# Tuning a minibinder against a Rathayibacter ATPase domain protein

The target is a BadF/BadG/BcrA/BcrD type ATPase domain-containing protein from Rathayibacter, possibly shown as just one domain: MLDELPLAVVRTATPLALRIGIDVGGTKTHVAAIGDDGARLDHVLPSSSWRTGALFSDSGNLARLADLIRSLVRLDERTTLAAGMHGCDTPAQVALAARTLERLLAVPVRVVNDAELLGHAARVGECLQMIVGTGAVVVGRTATGATITADGYGWLLSDFGSAPALLRESVREALVRADRDELGDDSLVGALQNAYGVPDLTELALAVTERAGLTEWGGHAPLVFAHADRGSAVALHVITEAARRLAGNVASLLARGALGDCVVAAGGVITNQPRLQHELRLALAEVAPGVRLEVLDAPPVDGALVLAGAAPDERHHPAP

The starting design is a 64-residue minibinder: MVIIFFINEAAQKILEKAKKAFRKEYKKKYGEEIGEPFSPEQWNEFYDWFDEEYFDDDGNFIPR

Backbone model:
Amino acid sequence: MLDELPLAVVRTATPLALRIGIDVGGTKTHVAAIGDDGARLDHVLPSSSWRTGALFSDSGNLARLADLIRSLVRLDERTTLAAGMHGCDTPAQVALAARTLERLLAVPVRVVNDAELLGHAARVGECLQMIVGTGAVVVGRTATGATITADGYGWLLSDFGSAPALLRESVREALVRADRDELGDDSLVGALQNAYGVPDLTELALAVTERAGLTEWGGHAPLVFAHADRGSAVALHVITEAARRLAGNVASLLARGALGDCVVAAGGVITNQPRLQHELRLALAEVAPGVRLEVLDAPPVDGALVLAGAAPDERHHPAP
Amino acid sequence: MVIIFFINEAAQKILEKAKKAFRKEYKKKYGEEIGEPFSPEQWNEFYDWFDEEYFDDDGNFIPR
């Protein structure tokens, strides 16, 4: 194997005004840096690589984050930084994180809750946020600034609409239909039997159970959509019910005081699957009329980049 | 000022190796052990040293 020098050690001429955006999620941290020449660099790592426990439960967490940032990119007086941070749920926590990081990094720092990043990335005002990818969750903010969530409990029992949940619900629906002698020759069921190397539905149920896992189940989500396009009744049902569950979660958060007339949705399933987008718009019109869906094919960290680059006047008076 | 990015796992390995070398050079220069984490001033000195050590006059990366 030939050793190759990594292109990720990048050198630029000075002066270069950098914007740094950070998405500190519950499990992943995404750092993006963009220069005034438009060059962009991204790094994703587990949040557990620098964060012990909850953000404020260990006094060293923010110092380790600051050291991580400096290990990724050199900072100077022209650098600005913004972070959406899981664990910053009150104005006091936001202010503390911002002051602490400004002290440690010696650059201007703006902090928001990570749940605000999609709204900034989509350039919309107050909104709910929806993730539909390897997991699924809906997040809202109340008038007091509190963050509230619906779903997000994990792939095994919940996360309806996520990649693993689509597989899980497809097999469950097939079993229900078979018990009713209503399954017929469903093309999705046939494709799943082939993917698992099993001859019938009974063996499929066993194989899916024995090989349960986030990656194993989620890897089959594309088959669900492909066979919905071919008219599989199982696939069509599962996608419609996923949309209804996601819309119901939006409605539940609104009833609990979440603000906004827009849901911004991101994640690999929702962004790549027009059928789910269509069904979700229909479901929202039924249970949360007046709420529009914006699908964002960009990562939440782009909202942090927007914040890092915004002039103070622009940040206070965003255009609709 | 020259801006250097360590943007992936392979670059982070280069960084860790370079930090070890810089600690030795720092001790030779100042007679003191450099701590963890680097102070802002020590990071700036590291980056100046890394640019001189790992890049030629044309800006090409020199592997170490």

The binder's opening segment forms backbone hydrogen bonds with two stretches of the target, Ala8 to Thr12 and Leu72 to Arg74. Its two helices meet a target helix bearing Asp67, Arg70 and Ser71, while binder Asp48 and Asp51 form salt bridges with target Arg74 and Arg11.

Every structure and effect on binding described here comes from computation, not experiment. Each mutant is built from, and compared with, the best design so far, called the working design.

## 1. Phe6 to Lys and Phe55 to Asp

Phe6, in the binder's strand, lies against target Val9 and shares a backbone hydrogen bond with target Leu72. Binder Phe55, in a loop, touches target Val9 and Arg11.

The mutant is expected to be a weaker binder, and it has no reliably modelled pose. Putting charges in place of rings probably leaves the hydrophobic Val9 poorly covered, though either replacement could be responsible. Neither is kept.

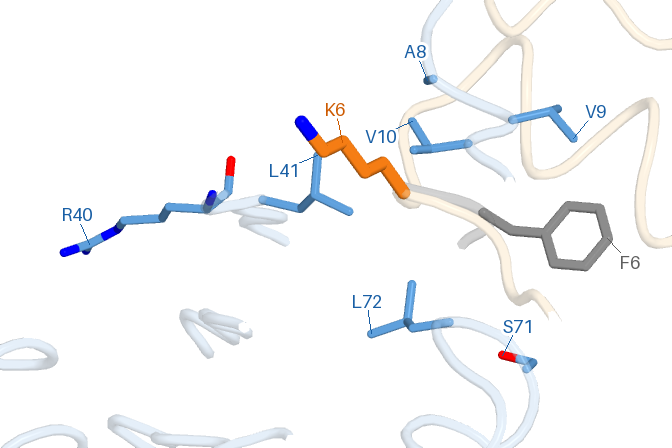
Phe6 to Lys, overlaid on the working design's pose near target Val9 and Leu72, with the old side chain gray, the new one orange and target residues blue. Each close-up shows one of several predicted models, with close polar atoms joined by dashes; the text goes by what most predictions agree on, which may be fewer bonds.

## 2. Phe6 to Trp and Leu15 to Phe

Both replacements add bulk, at Phe6 beside target Val9 and at Leu15, which rests on target Ser71 from the binder's first helix.

The pair is computed to be about neutral, so the working design stands. Phe15 still meets Ser71, while Trp6 trades Val9 and Leu72 for target Leu7. The binder also loses backbone bonds to target Val10 and Thr12, and the contacts do not explain why this costs so little.

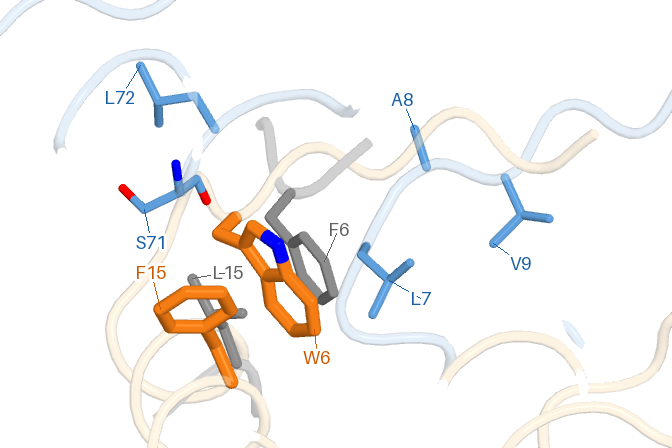
Phe6 to Trp and Leu15 to Phe, with target Leu7, Val9, Ser71 and Leu72.

## 3. Ile3 to Thr

Ile3, just ahead of the binder's strand, touches target Leu18 and pairs its backbone with target Thr12.

This mutant is expected to be a much stronger binder and becomes the working design. Thr3 keeps those contacts, fits against target Thr12 and Leu16, and adds hydrogen bonds to Thr12 and the Leu16 backbone. Threonine is branched like isoleucine but smaller, and its hydroxyl likely satisfies a backbone group that a hydrocarbon cannot.

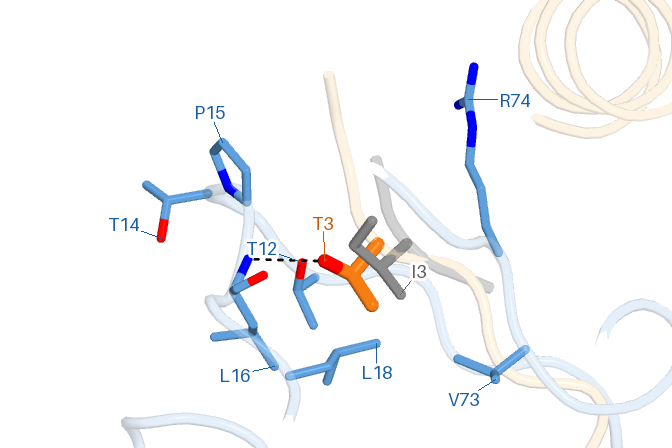
Ile3 to Thr, with target Thr12, Leu16 and Leu18.

## 4. Thr3 to Tyr

Binder Thr3 sits among target Thr12, Leu16 and Leu18. Tyrosine also carries a hydroxyl, at the end of a long aromatic side chain.

The replacement is computed to be unfavorable, and Thr3 stays. Tyr3 still bonds to the Leu16 backbone and reaches target Pro15 and Asp76, but its backbone partner shifts from Thr12 to Val10. Binder Ile4 also loses its backbone bond to target Arg74. The ring apparently fits only by disturbing the strand pairing.

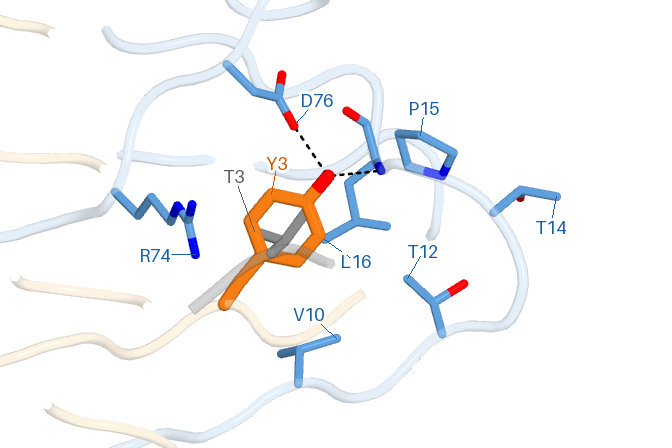
Thr3 to Tyr, with target Val10, Thr12, Pro15, Leu16 and Asp76.

## 5. Phe50 to Ala

Phe50 extends from the binder's second helix onto target Val9.

A weaker binder is expected, so the replacement is dropped. Ala50 makes no lasting contact with the target, and binder Ile7 loses both its packing and its backbone bond with target Ala8. The ring probably covers Val9 and helps brace the neighboring segment.

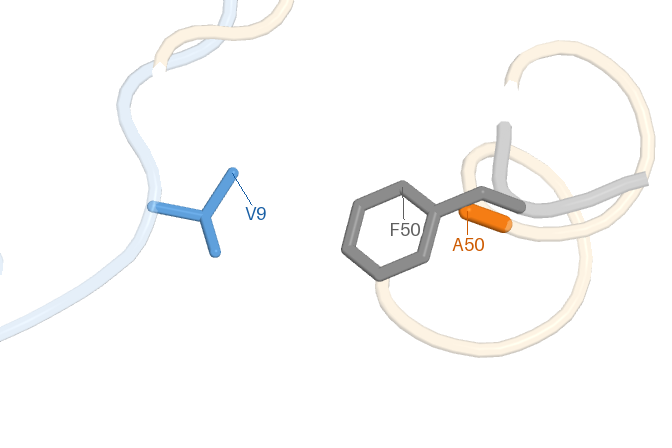
Phe50 to Ala, with target Val9.

## 6. Met1 to Phe

Met1, at the tip of the binder chain, leans on target Arg74 and Asp76.

Predicted binding is essentially unchanged, and Met1 remains. Phe1 touches the same residues, while binder Asn44 picks up a hydrogen bond to Arg74. This end of the chain seems to accept either large nonpolar side chain.

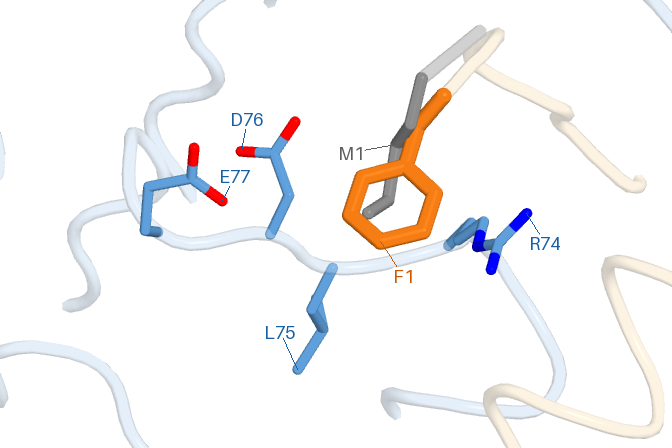
Met1 to Phe, with target Arg74 and Asp76.

## 7. Phe6 to Asp and Ile14 to Leu

Phe6 in the binder's strand and Ile14 in its first helix both touch target Val9.

Together the replacements are computed to be strongly unfavorable, and no dependable pose emerges. Aspartate is the likelier culprit, since it is costly to bury against a nonpolar surface and forms strands poorly, but Leu14 may contribute. Both are discarded.

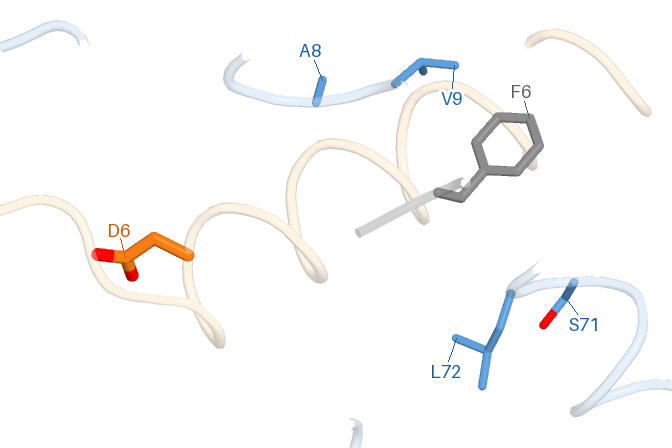
Phe6 to Asp, overlaid on the working design's pose near target Ala8, Val9, Ser71 and Leu72.

## 8. Phe50 to Trp and Gly59 to Lys

Binder Phe50 covers target Val9, while Gly59, in a binder loop, only grazes target Arg11.

The mutant is expected to be a far weaker binder and is set aside. Its placement on the target is uncertain. Tryptophan might crowd the rings around Val9, or lysine might strain the loop and repel Arg11.

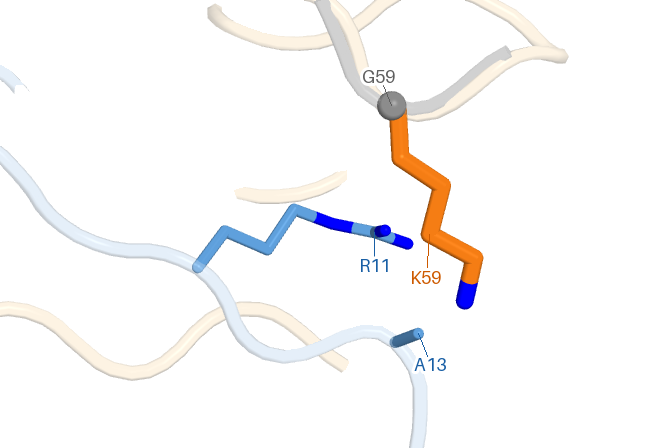
Gly59 to Lys, overlaid on the working design's pose near target Arg11 and Ala13.

## 9. Phe5 to Leu and Trp43 to Arg

Phe5 reaches from the binder's strand into a hydrophobic patch of target Val10, Leu16, Leu18, Leu41 and Val73. Trp43, in the binder's second helix, hydrogen-bonds to target Asp67 and lies along Arg70 and Ser71.

This combination is computed to be highly unfavorable and is not retained. With no trustworthy pose, the cause is open: leucine may underfill the patch, and arginine, though complementary to Asp67, may be repelled by Arg70.

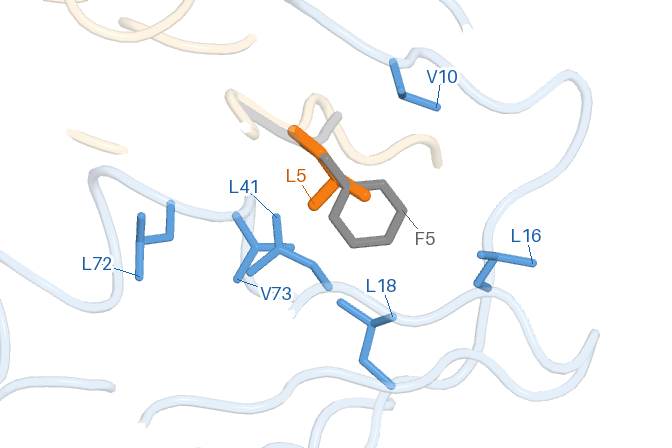
Phe5 to Leu, overlaid on the working design's pose among target Val10, Leu16, Leu18, Leu41 and Val73.

## 10. Ile7 to Val and Trp49 to Tyr

Ile7, just past the binder's strand, pairs its backbone with target Ala8 and touches Ala8, Val10 and Leu41. Trp49, in the second helix, has no regular contact with the target.

The mutant is expected to be a stronger binder, and both replacements enter the working design. Val7 keeps the same partners, and Tyr49 stays off the interface. Binder Glu36 no longer sits close to the like-charged target Asp67, which may help, but the contacts do not show which replacement matters.

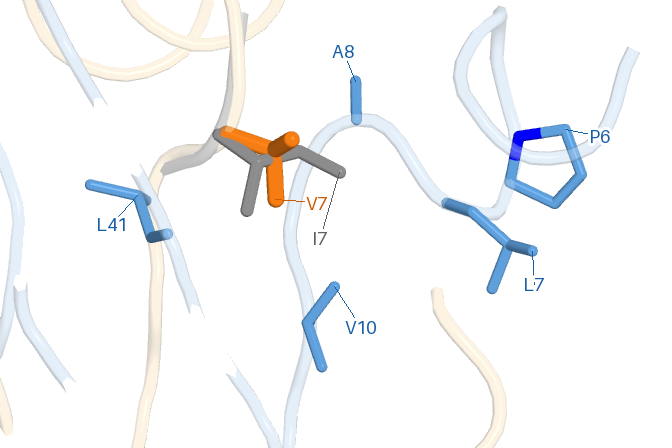
Ile7 to Val, with target Ala8, Val10 and Leu41.

## 11. Gln12 to Leu and Ser39 to Thr

Gln12, in the binder's first helix, hydrogen-bonds to the backbone of target Ser71. Ser39 lies in a binder loop without a consistent target partner.

A much weaker binder is expected, and the working design is unchanged. Leu12 merely brushes target His43 and Leu72, Thr39 gains no partner, and binder Thr3 loses a hydrogen bond to target Thr12. Leucine cannot reproduce glutamine's bond, a plausible cause, although the two replacements are not separated.

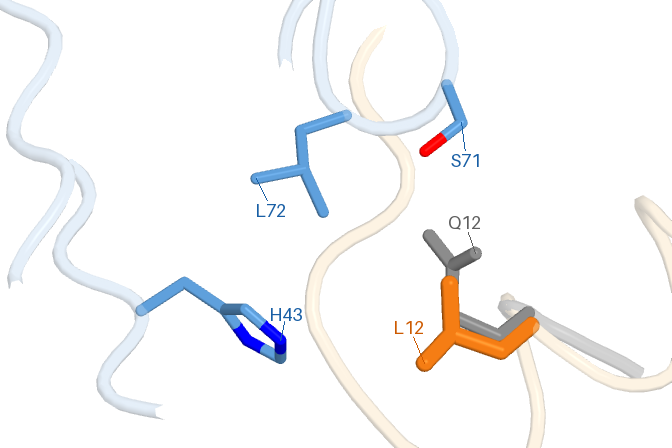
Gln12 to Leu, with target His43, Ser71 and Leu72.

## 12. Asn44 to Gly and Phe55 to Tyr

Asn44, in the binder's second helix, makes only glancing contact with target Arg74. Binder Phe55 now rests on target Arg11.

The pair is computed to be very unfavorable, leaving the pose in doubt, and is rejected. Glycine may loosen the helix, or tyrosine's hydroxyl may be awkward to accommodate.

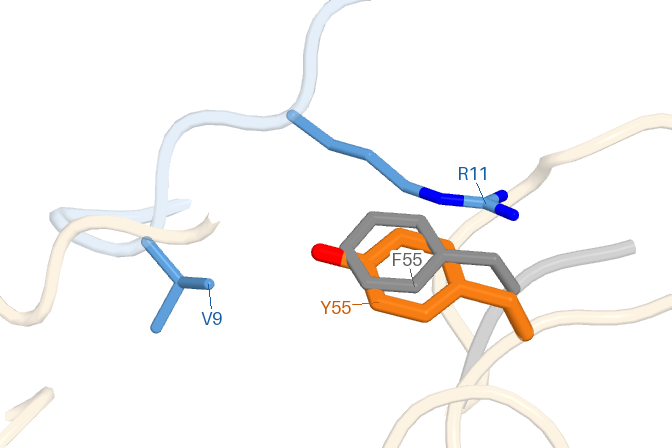
Phe55 to Tyr, with target Val9 and Arg11.

## 13. Phe6 to Tyr and Gln12 to Ile

Binder Phe6 contacts target Val9 and Leu72, and binder Gln12 bonds to the target Ser71 backbone.

This mutant is expected to be a far weaker binder, with no convincing pose, and goes no further. As in mutant 11, position 12 loses its hydrogen-bonding side chain. Since the mutant carrying Trp6 is tolerated, bulk alone at position 6 seems a poor explanation, though tyrosine's hydroxyl could be at fault.

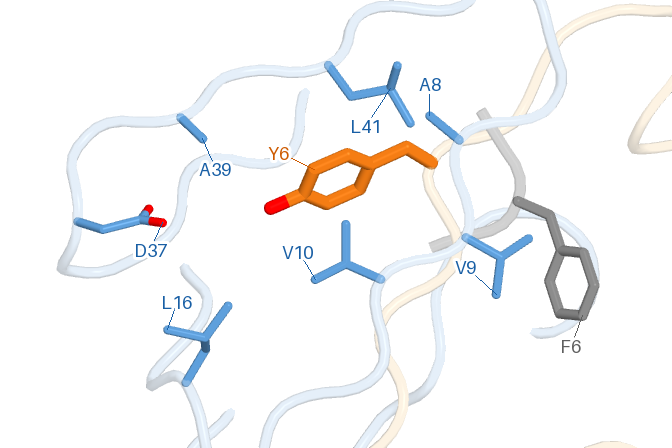
Phe6 to Tyr, with target Ala8, Val9, Val10 and Leu41.

## 14. Leu15 to Ala

Leu15 projects from the binder's first helix onto target Ser71.

On its own, this replacement is computed to be strongly unfavorable, and the complex has no well-defined pose. Leu15 is retained. Given that the mutant carrying Phe15 holds up, the position probably needs hydrophobic bulk to seat the helix against the target.

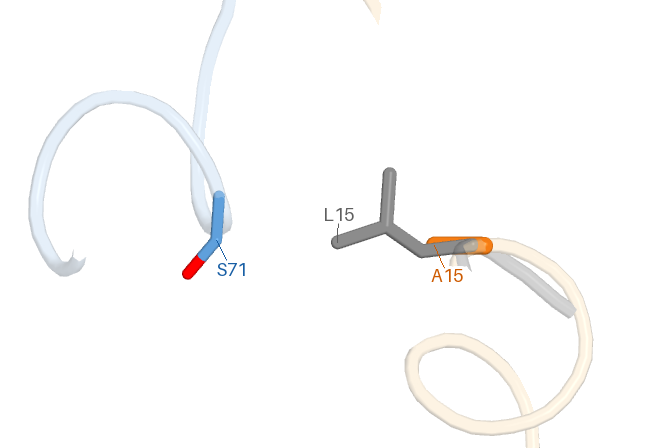
Leu15 to Ala, overlaid on the working design's pose beside target Ser71.

## 15. Pro37 to Phe and Tyr49 to Trp

Pro37, in the loop before the binder's second helix, touches target Asp67. Binder Tyr49, which lacks a steady target partner, returns to its original tryptophan.

A stronger binder is expected, and this mutant becomes the working design. Phe37 spreads along the target helix over Ala63, Arg64 and Asp67. Binder Lys19 gains a salt bridge to Asp67, while binder Trp43 gives up its hydrogen bond there. The wider coverage is a likely benefit, but an indirect contribution from Trp49, still off the interface, cannot be excluded.

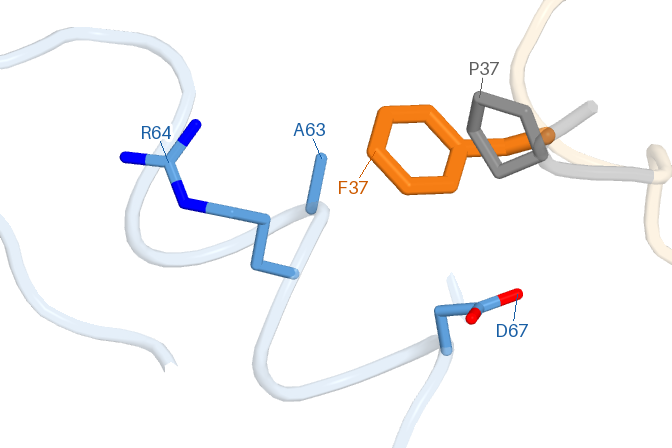
Pro37 to Phe, with target Ala63, Arg64 and Asp67.

## 16. Ile4 to Val and Phe37 to Gly

Ile4, in the binder's strand, pairs its backbone with target Arg74. Binder Phe37 covers target Ala63, Arg64 and Asp67.

These replacements are computed to be highly unfavorable and are not adopted. Val4 keeps the backbone bond, but Gly37 scarcely reaches Asp67, and binder Thr3 loses its packing on target Leu16. Uncovering the target helix probably hurts, though the smaller Val4 may too.

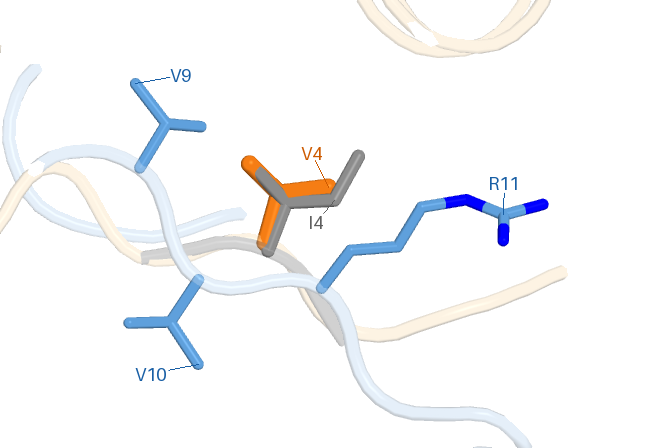
Ile4 to Val, with target Val9, Val10 and Arg11.

## 17. Phe5 to Leu and Tyr47 to Phe

Binder Phe5 fills the patch around target Val10. Tyr47, in the binder's second helix, lies on target Arg74 and hydrogen-bonds to the target Arg70 backbone.

The mutant is expected to be a weaker binder, so neither replacement is kept. Leu5 holds Val10 and Val73 and touches target Leu2, but loses Leu16, Leu18 and Leu41. Phe47 stays on Arg74 without the hydroxyl needed to bond to Arg70. Either loss could explain the result.

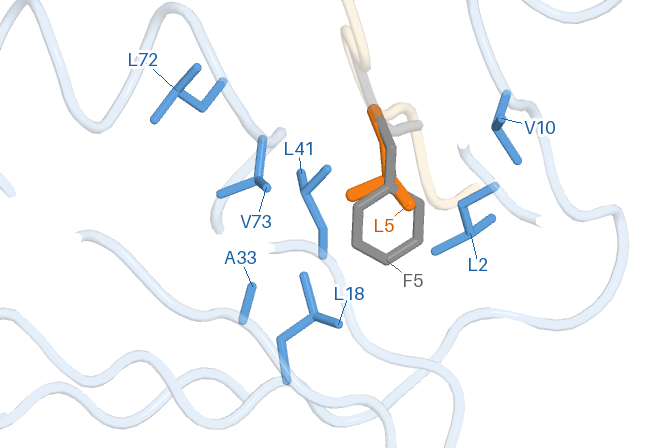
Phe5 to Leu, with target Leu2, Val10, Leu18, Leu41 and Val73.

## The final design

The best design overall is mutant 15: MVTIFFVNEAAQKILEKAKKAFRKEYKKKYGEEIGEFFSPEQWNEFYDWFDEEYFDDDGNFIPR

It differs from the start by Ile3 to Thr, Ile7 to Val and Pro37 to Phe. It is expected to be a much stronger binder than the starting design, and its interface is modelled with confidence.

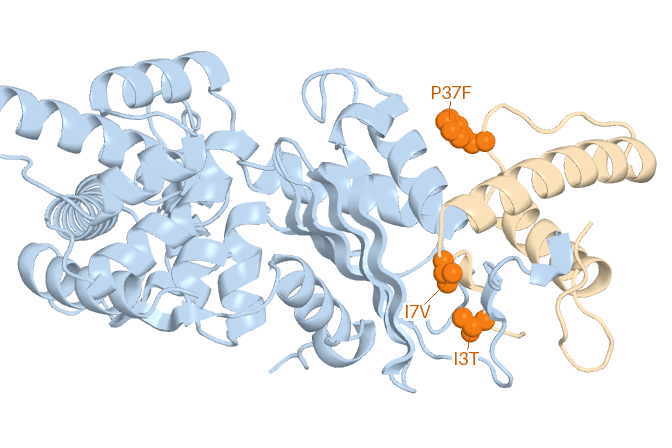
The whole final complex, with the target pale blue, the binder pale orange and the side chains that differ from the start as orange spheres.

## What this target wants from a binder

The predictions favor an extended segment at binder positions 3 to 7 that pairs its backbone with target Ala8, Val10, Thr12, Leu72 and Arg74. Single replacements give the clearest guidance: a small hydrogen-bonding threonine at position 3, a large hydrophobic side chain at 15 against target Ser71, and phenylalanine at 50 over target Val9.

Paired replacements suggest, less firmly, phenylalanine at 5 for the hydrophobic patch, phenylalanine or tryptophan at 6, valine at 7, and a ring at 37 along the target helix. They also favor keeping binder Trp43 and Phe55, along with Gln12 and Tyr47, whose side chains bond to the target backbone. Binder Lys19, Asp48 and Asp51 complement target Asp67, Arg74 and Arg11 in the model, but are never varied.

The predictions argue against charges beside target Val9, a bulky ring at position 3, nonpolar side chains at 12, and shrinking the residues at 5, 15, 37 or 50.